# Fitting a helical minibinder to a phage protein

How can a small protein grip a surface where acidic side chains lie among aromatic and aliphatic patches? Burying a carboxylate costs energy unless it finds a polar partner, while the nonpolar groups beside it need a close fit. A phage protein from Gammaproteobacteria poses this problem to a 92-residue minibinder with four helices.

Target sequence: MSPRQQDSWAQICLAAGLDPEKRLAARQAVLAHADALECTLYRPDENDLDAEEEDLGDARIVFTGPFQAPAQWSAQDREDYFGEIDPGSFVTALIECQADPASRDFFLADSGDFVAVVAASGEVQMFYLYDCSEDDDGLHCVLVREDEEL

Starting binder: RRRRRRFSREAVRLLRQRRRKFRERFGGSKEYEEIVKEMLKEVKENIDERSKSELSIALFALYLLAALINNKELRRMFWNELKELYLEFLKR

Predicted complex (target, then binder):
Amino acid sequence: MSPRQQDSWAQICLAAGLDPEKRLAARQAVLAHADALECTLYRPDENDLDAEEEDLGDARIVFTGPFQAPAQWSAQDREDYFGEIDPGSFVTALIECQADPASRDFFLADSGDFVAVVAASGEVQMFYLYDCSEDDDGLHCVLVREDEEL
Amino acid sequence: RRRRRRFSREAVRLLRQRRRKFRERFGGSKEYEEIVKEMLKEVKENIDERSKSELSIALFALYLLAALINNKELRRMFWNELKELYLEFLKR
């Protein structure tokens, strides 16, 4: 029997340049990662910064190091990206929410989110999700640490 | 409550502006918007023909495709529609 109907989703994803099974495996690797830390994501109101942020829920985060600007960026690209913010404040991470994709609680992290990370010490460290991009290896996030209040 | 650990409003506005300006130079998402619309329609029309595991994969793929949409309001609108679609599935 042909799996024709079951293959239609895979064909659509491949046409769009996605491999959802590889991406799902990348998600599971983050959730199971020995160095992963617990975090909670909050989504601020785009139109009213005084409004209470939406509590999106719990996630796991694996820090992957300081942000390294791509070598092909021009000096203008670096200026546009960093502005007057210290480049040393930018770090990279992979973030995956705890909830299953087929659940009401599922979310994807997005630029603009606040990320409250529980450090190994138990201290909560706040990050701003500045930028992110999806590929088959996961959701690659660029975070800005809240240095001024710590 | 951890409100004092938020970035200042001024810092958040600056970060939003920088990110938006950077992405305007490099971002385009028209084809992803149409792909997401068509795939969401297909999922809705065939929801009765899918197992839970097949739906889970399809929803995940649609979340990922919508994440490629550069317009933040639009991708979040699609994410909300995907949650509603899941809730419709649960009523079966």
């Amino acid at each position: 029997m042909s799996p024709r109907q079951q293959d239609s989703w895979a064909q659509i994803c491949l046409a769009a340049g996605l491999d959802p099974e590889k991406r799902l495996a990348a998600r599971q690797a983050v959730l199971a990662h020995a160095d992963a830390l617990e975090c909670t994501l909050y989504r601020p109101d785009e139109n009213d910064l005084d409004a209470e942020e939406e509590d999106l829920g719990d996630a796991r985060i694996v820090f992957t190091g300081p942000f390294q600007a791509p070598a092909q960026w021009s000096a203008q690209d670096r200026e546009d990206y960093f502005g007057e913010i210290d480049p040393g404040s930018f770090v990279t991470a992979l973030i995956e929410c705890q909830a299953d994709p087929a659940s009401r609680d599922f979310f994807l992290a997005d630029s603009g989110d606040f990320v409250a990370v529980v450090a190994a010490s138990g201290e909560v460290q706040m990050f701003y999700l500045y930028d992110c991009s999806e590929d088959d290896d996961g959701l690659h996030c660029v975070l800005v640490r809240e240095d001024e209040e710590l | 409550r951890r409100r004092r650990r938020r970035f200042s409003r001024e810092a958040v506005r600056l970060l939003r502006q920088r990110r938006r300006k950077f992405r305007e130079r490099f971002g385009g998402s028209k084809e992803y918007e149409e792909i997401v619309k068509e795939m969401l329609k297909e999922v809705k029309e065939n929801i009765d023909e899918r197992s839970k595991s097949e739906l889970s994969i399809a929803l995940f793929a649609l979340y990922l495709l919508a994440a490629l949409i550069n317009n933040k309001e639009l991708r979040r609108m699609f994410w909300n529609e995907l949650k509603e679609l899941y809730l419709e599935f649960l009523k079966r």

All structures and binding outcomes here are computed predictions, not measurements. Each mutant is made from the best design so far, and every change is in the binder.

## The binder's N-terminal loop and helix 4

What do R13I in helix 1 and K83D in helix 4 do?

Prediction: They are predicted to impair binding and are dropped. Ile13 rests against target Leu49, and Asp83 forms a salt bridge with target Arg104. However, the binder shifts, and its Arg16, Arg19 and Arg23 lose their bridges to target Glu46 and Asp131. Those losses may outweigh the local gains.

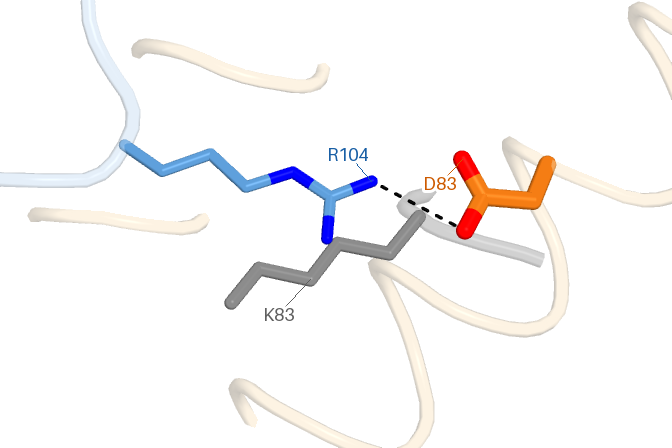
K83D near target Arg104, with the old binder laid onto the new pose; old side chains are gray, new ones orange and target residues blue. Dashes in these pictures mark polar contacts in a single prediction; the text follows the consensus of the predictions, so the two can differ.

What follows from R4K in the N-terminal loop, L68V in helix 3 and L87E in helix 4?

Prediction: This mutant is predicted to be very damaging, so the starting design stays. Binder positions 4 and 68 only graze the target before and after. Glu87 loses leucine's contact with target Arg104, and binder Phe60 parts from target Arg23. These modest differences do not readily explain so large an effect.

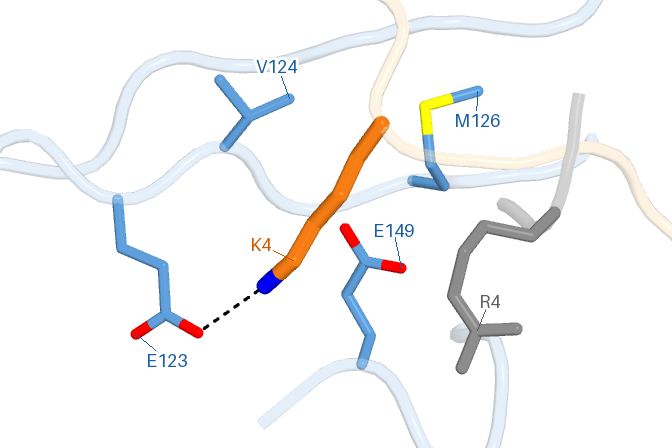
R4K near target Val124 and Met126, with the old binder laid onto the new pose.

How do A58S and L64R in helix 3 fare with R75P in helix 4?

Prediction: They are predicted to impair binding severely and are discarded. Previously, binder Ala58 touched target Trp9, Leu64 met target Arg23, and Arg75 paired with target Asp110. The mutant cannot be placed reliably, so explanations are inferences: proline may disrupt the helix, and Arg64 may repel the target's arginine.

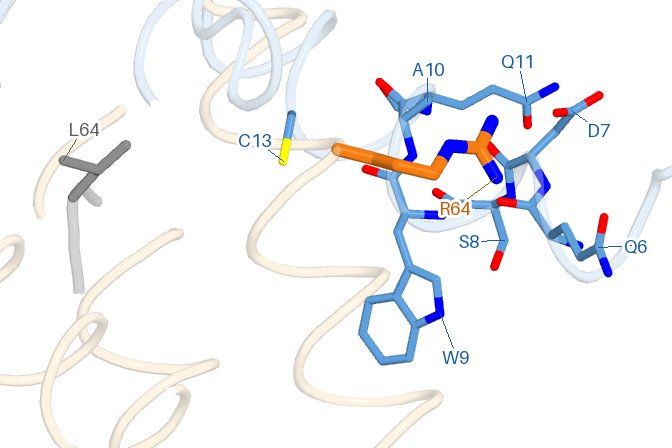
L64R laid onto the earlier design's pose, near target Ser8, Trp9 and Cys13.

What about F7E in the N-terminal loop with Y86L in helix 4?

Prediction: The pair is predicted to be highly damaging and is not kept. No dependable complex emerges. Phe7 had lain against target Phe127 and Tyr128, and Tyr86 had hydrogen-bonded to the backbone of target Ala102. A carboxylate plausibly suits the aromatic patch poorly, especially beside target Glu146, but either change could be responsible.

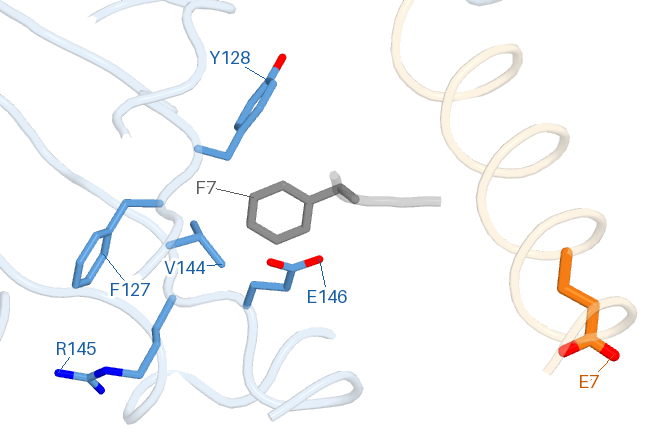
F7E laid onto the earlier design's pose, near target Phe127, Tyr128 and Glu146.

## Along the binder's helices 1 and 3

What happens when A58L in helix 3 accompanies L87E in helix 4?

Prediction: The changes are predicted to improve binding, and both are carried forward. Leu58 keeps alanine's contact with target Trp9 and also reaches Met1. Glu87 this time stays against target Arg104, a suitable neighbour for an acid. L87E is therefore not always harmful, despite its earlier appearance.

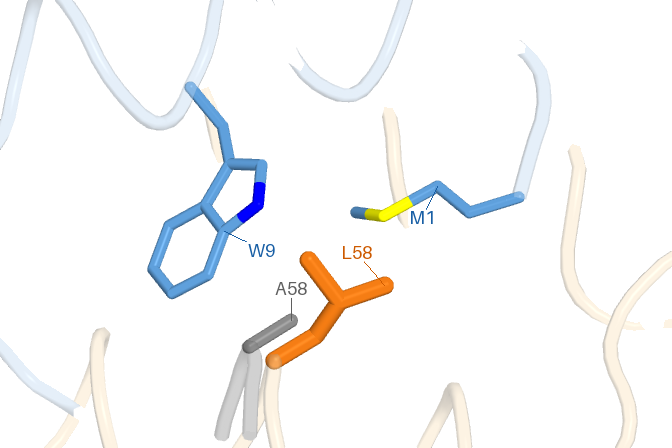
A58L with target Met1 and Trp9.

How does the design respond to R16M in helix 1 and L68R in helix 3?

Prediction: This mutant is predicted to be advantageous and becomes the best design so far. Met16 gives up a salt bridge to target Glu46 but still touches it. Arg68 retains leucine's contact with target Leu18, while adding a bridge to target Asp136 and hydrogen bonds to the backbone of Ala16 and Gly17. Arginine's hydrocarbon stem and charged tip seem well matched to this mixed patch.

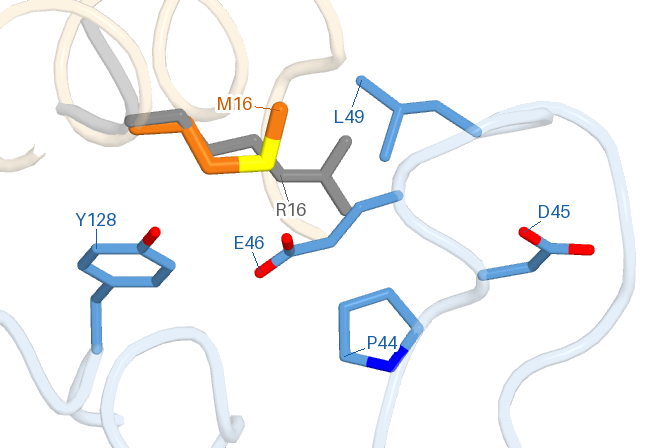
R16M with target Asp45, Glu46 and Leu49.

What comes of R13M in helix 1 with Y63W and L64T in helix 3?

Prediction: They are predicted to be tolerated, without clear benefit, and are not adopted. Met13 touches target Leu49 as arginine did. The larger Trp63 extends from target Phe106 to Phe107 and Leu108, whereas the smaller Thr64 loses target Leu18. Gains and losses may cancel.

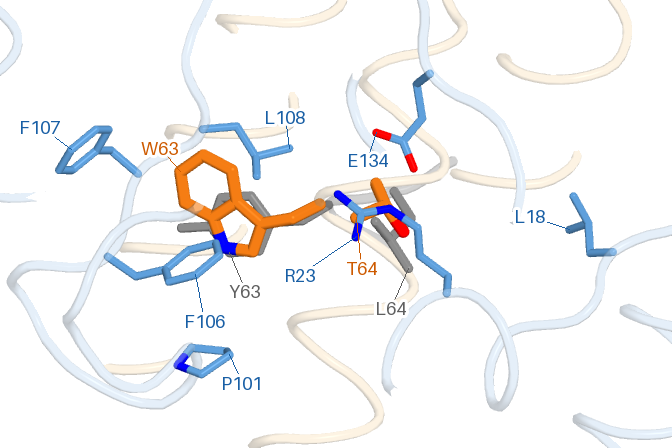
L64T and Y63W with target Leu18, Arg23, Phe106 and Leu108.

What is the effect of R2K in the N-terminal loop and L15M in helix 1?

Prediction: Binding is predicted to stay about the same, and neither change is kept. Lys2 settles against target Val118 and Val124, which arginine only brushed. Met15 preserves leucine's contacts with target Ile85, Tyr128 and Tyr130 and adds Val144, suggesting that either nonpolar side chain serves.

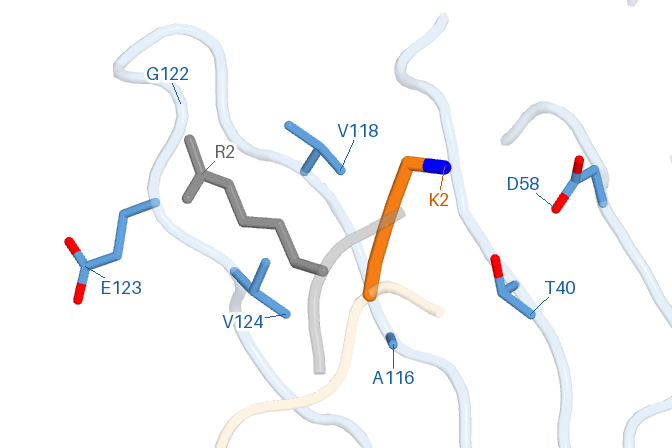
R2K with target Asp58, Val118 and Val124.

What if M16R in helix 1 and L58A in helix 3 restore the original residues, alongside L64V?

Prediction: The combination is predicted to be neutral, so the best design so far stands. Arg16 regains its bridge to target Glu46, Ala58 still meets target Trp9, and Val64 keeps leucine's partners. This hints that Glu87 and Arg68 drove the earlier gains, although neither is tested alone.

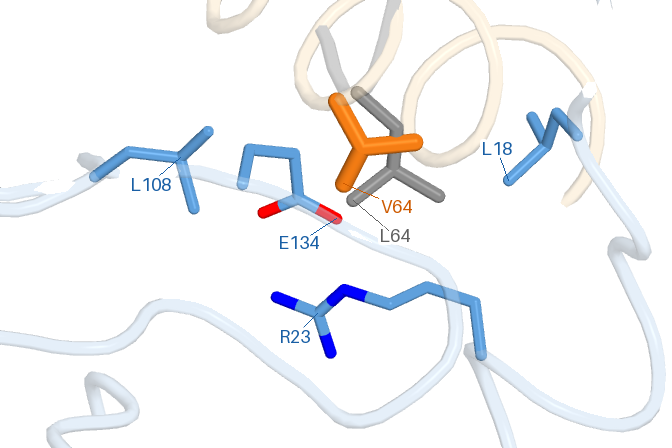
L64V with target Leu18, Arg23 and Glu134.

## Around the target's Asp110 and Glu134

Where do R4F in the N-terminal loop, L62A in helix 3 and R75E in helix 4 lead?

Prediction: They are predicted to impair binding greatly and are dropped. The mutant has no trustworthy placement. Glu75 puts an acid where arginine paired with target Asp110, which could cause repulsion. Binder Arg4 and Leu62 had little or no contact with the target, though shrinking the leucine might loosen the binder's own fold.

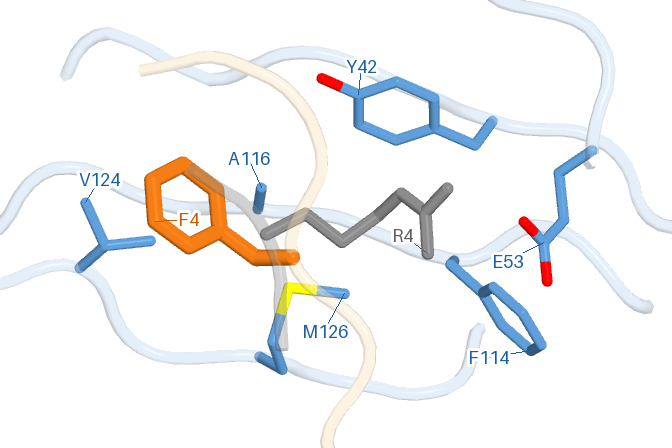
R4F laid onto the earlier design's pose, near target Tyr42, Phe114 and Met126.

How do the neighbouring changes R75Q and R76Q in helix 4 fare?

Prediction: They are predicted to be very damaging, and the arginines stay. Both arginines formed salt bridges with target Asp110 and hydrogen bonds with Ser111, and binder Arg76 also bridged to target Asp113. The glutamines merely skim the surface. Since glutamine is polar but neutral and shorter, this acidic loop appears to need charge, reach or both.

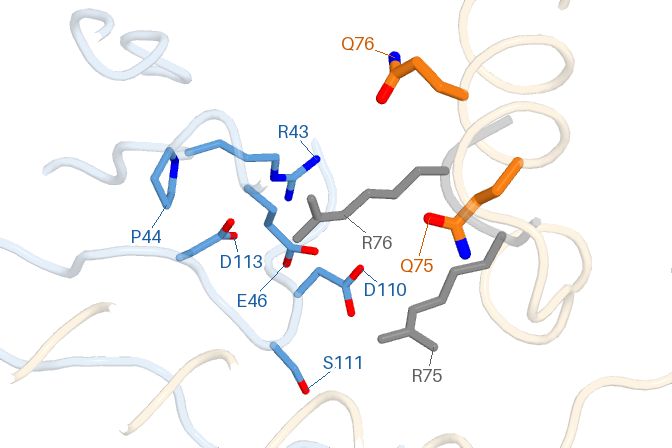
R76Q and R75Q with target Arg43, Asp110, Ser111 and Asp113.

What does R13M in helix 1 do when paired with A67N in helix 3?

Prediction: This mutant is predicted to impair binding and is set aside. Met13 remains against target Leu49. Asn67 hydrogen-bonds to target Glu134, which alanine simply touched, but binder Arg18 loses target Asp80 and Tyr81. R13M appeared in a tolerated mutant, so suspicion falls on the asparagine, whose extra bulk may disturb the fit.

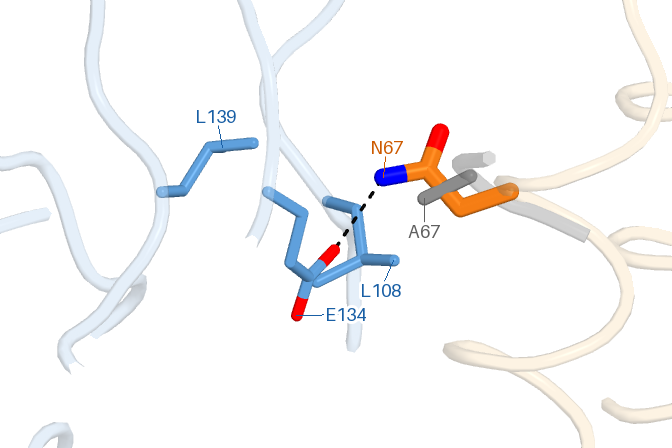
A67N with target Leu108, Glu134 and Leu139.

## The target's aromatic patches and their surroundings

What results from F7V in the N-terminal loop, E54L in helix 3 and Y86F in helix 4?

Prediction: The set is predicted to be severely damaging and is discarded. Phe7 had nestled among target Phe114, Met126 and Tyr128, and Glu54 had touched target Met1. Valine offers less reach, and Phe86 lacks the hydroxyl that probably bonded to target Ala102. With the mutant's placement uncertain, the cause remains open.

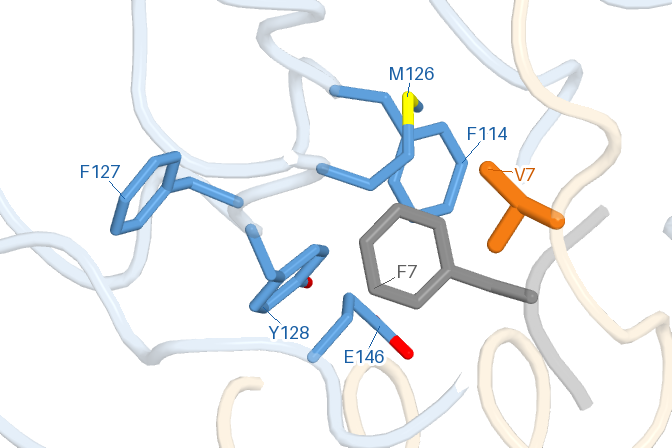
F7V laid onto the earlier design's pose, near target Phe114, Met126 and Tyr128.

What about F7L in the N-terminal loop, R9K in helix 1 and V43E in helix 2?

Prediction: Together they are predicted to improve binding, and all are kept. Leu7 covers less than phenylalanine but holds target Tyr128 and Glu146. Lys9 preserves the bridge to target Asp50, while Glu43 lets go of target Trp9. These contacts do not explain the gain. It may arise in helix 3, where binder Lys52, Ser56 and Leu59 newly engage the target's loop from Asp100 to Ala102.

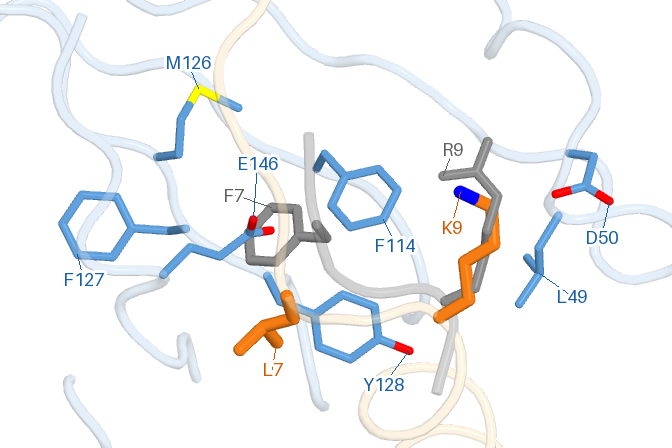
F7L and R9K with target Leu49, Asp50, Tyr128 and Glu146.

How does the design take R18Q in helix 1, R50M in a connecting loop and W79N in helix 4?

Prediction: These changes are predicted to impair binding sharply and are rejected. No reliable arrangement is found. Arg18 had lain along target Tyr81 and Tyr130, Trp79 had covered target Leu108 and Asp110, and Arg50 made only glancing contact. Losing the broad surfaces of Arg18 or Trp79 is a plausible cause.

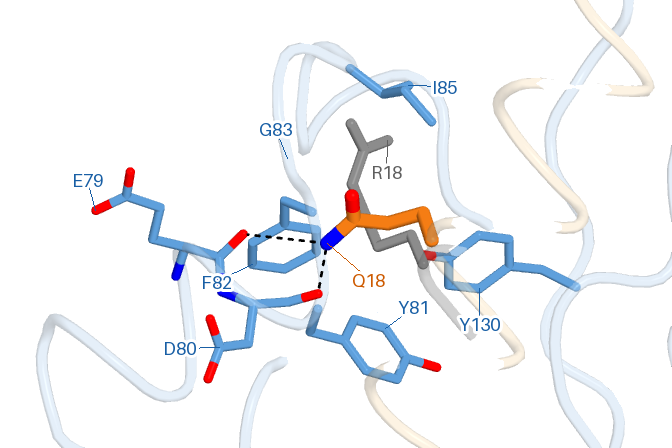
R18Q laid onto the earlier design's pose, near target Asp80, Tyr81 and Tyr130.

## The whole interface

The best design overall carries F7L, R9K, R16M, V43E, A58L, L68R and L87E, and is predicted to bind far better than the starting design.

Final binder: RRRRRRLSKEAVRLLMQRRRKFRERFGGSKEYEEIVKEMLKEEKENIDERSKSELSILLFALYLLAARINNKELRRMFWNELKELYEEFLKR

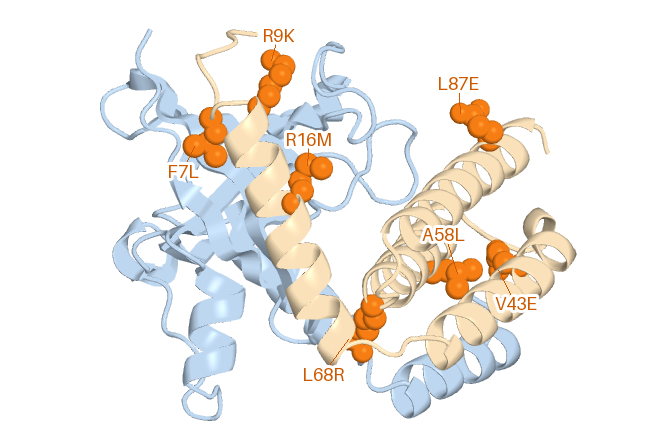
The final complex, with the target pale blue, the binder pale orange and side chains that differ from the start as orange spheres.

The predictions favor long, positive side chains facing the target's acids. The clearest case is the binder's Arg75 and Arg76 pair at target Asp110, with more tentative support for Arg68 at target Asp136. Conversely, binder Glu87 complements target Arg104.

They also favor nonpolar cover between the charges: binder Leu7 and leucine or methionine at position 15 against target Tyr128, and probably Trp79 over target Leu108. Binder Phe22 and Phe60 make broad contacts but are untested, while positions 16 and 58 appear permissive.

The predictions argue against removing the positive charge at binder positions 75 and 76. Less certainly, because the changes come in groups, they discourage glutamate or valine at binder position 7, asparagine at 67, and replacing Tyr86. A new salt bridge or hydrogen bond is best judged by what happens to the rest of the modelled interface.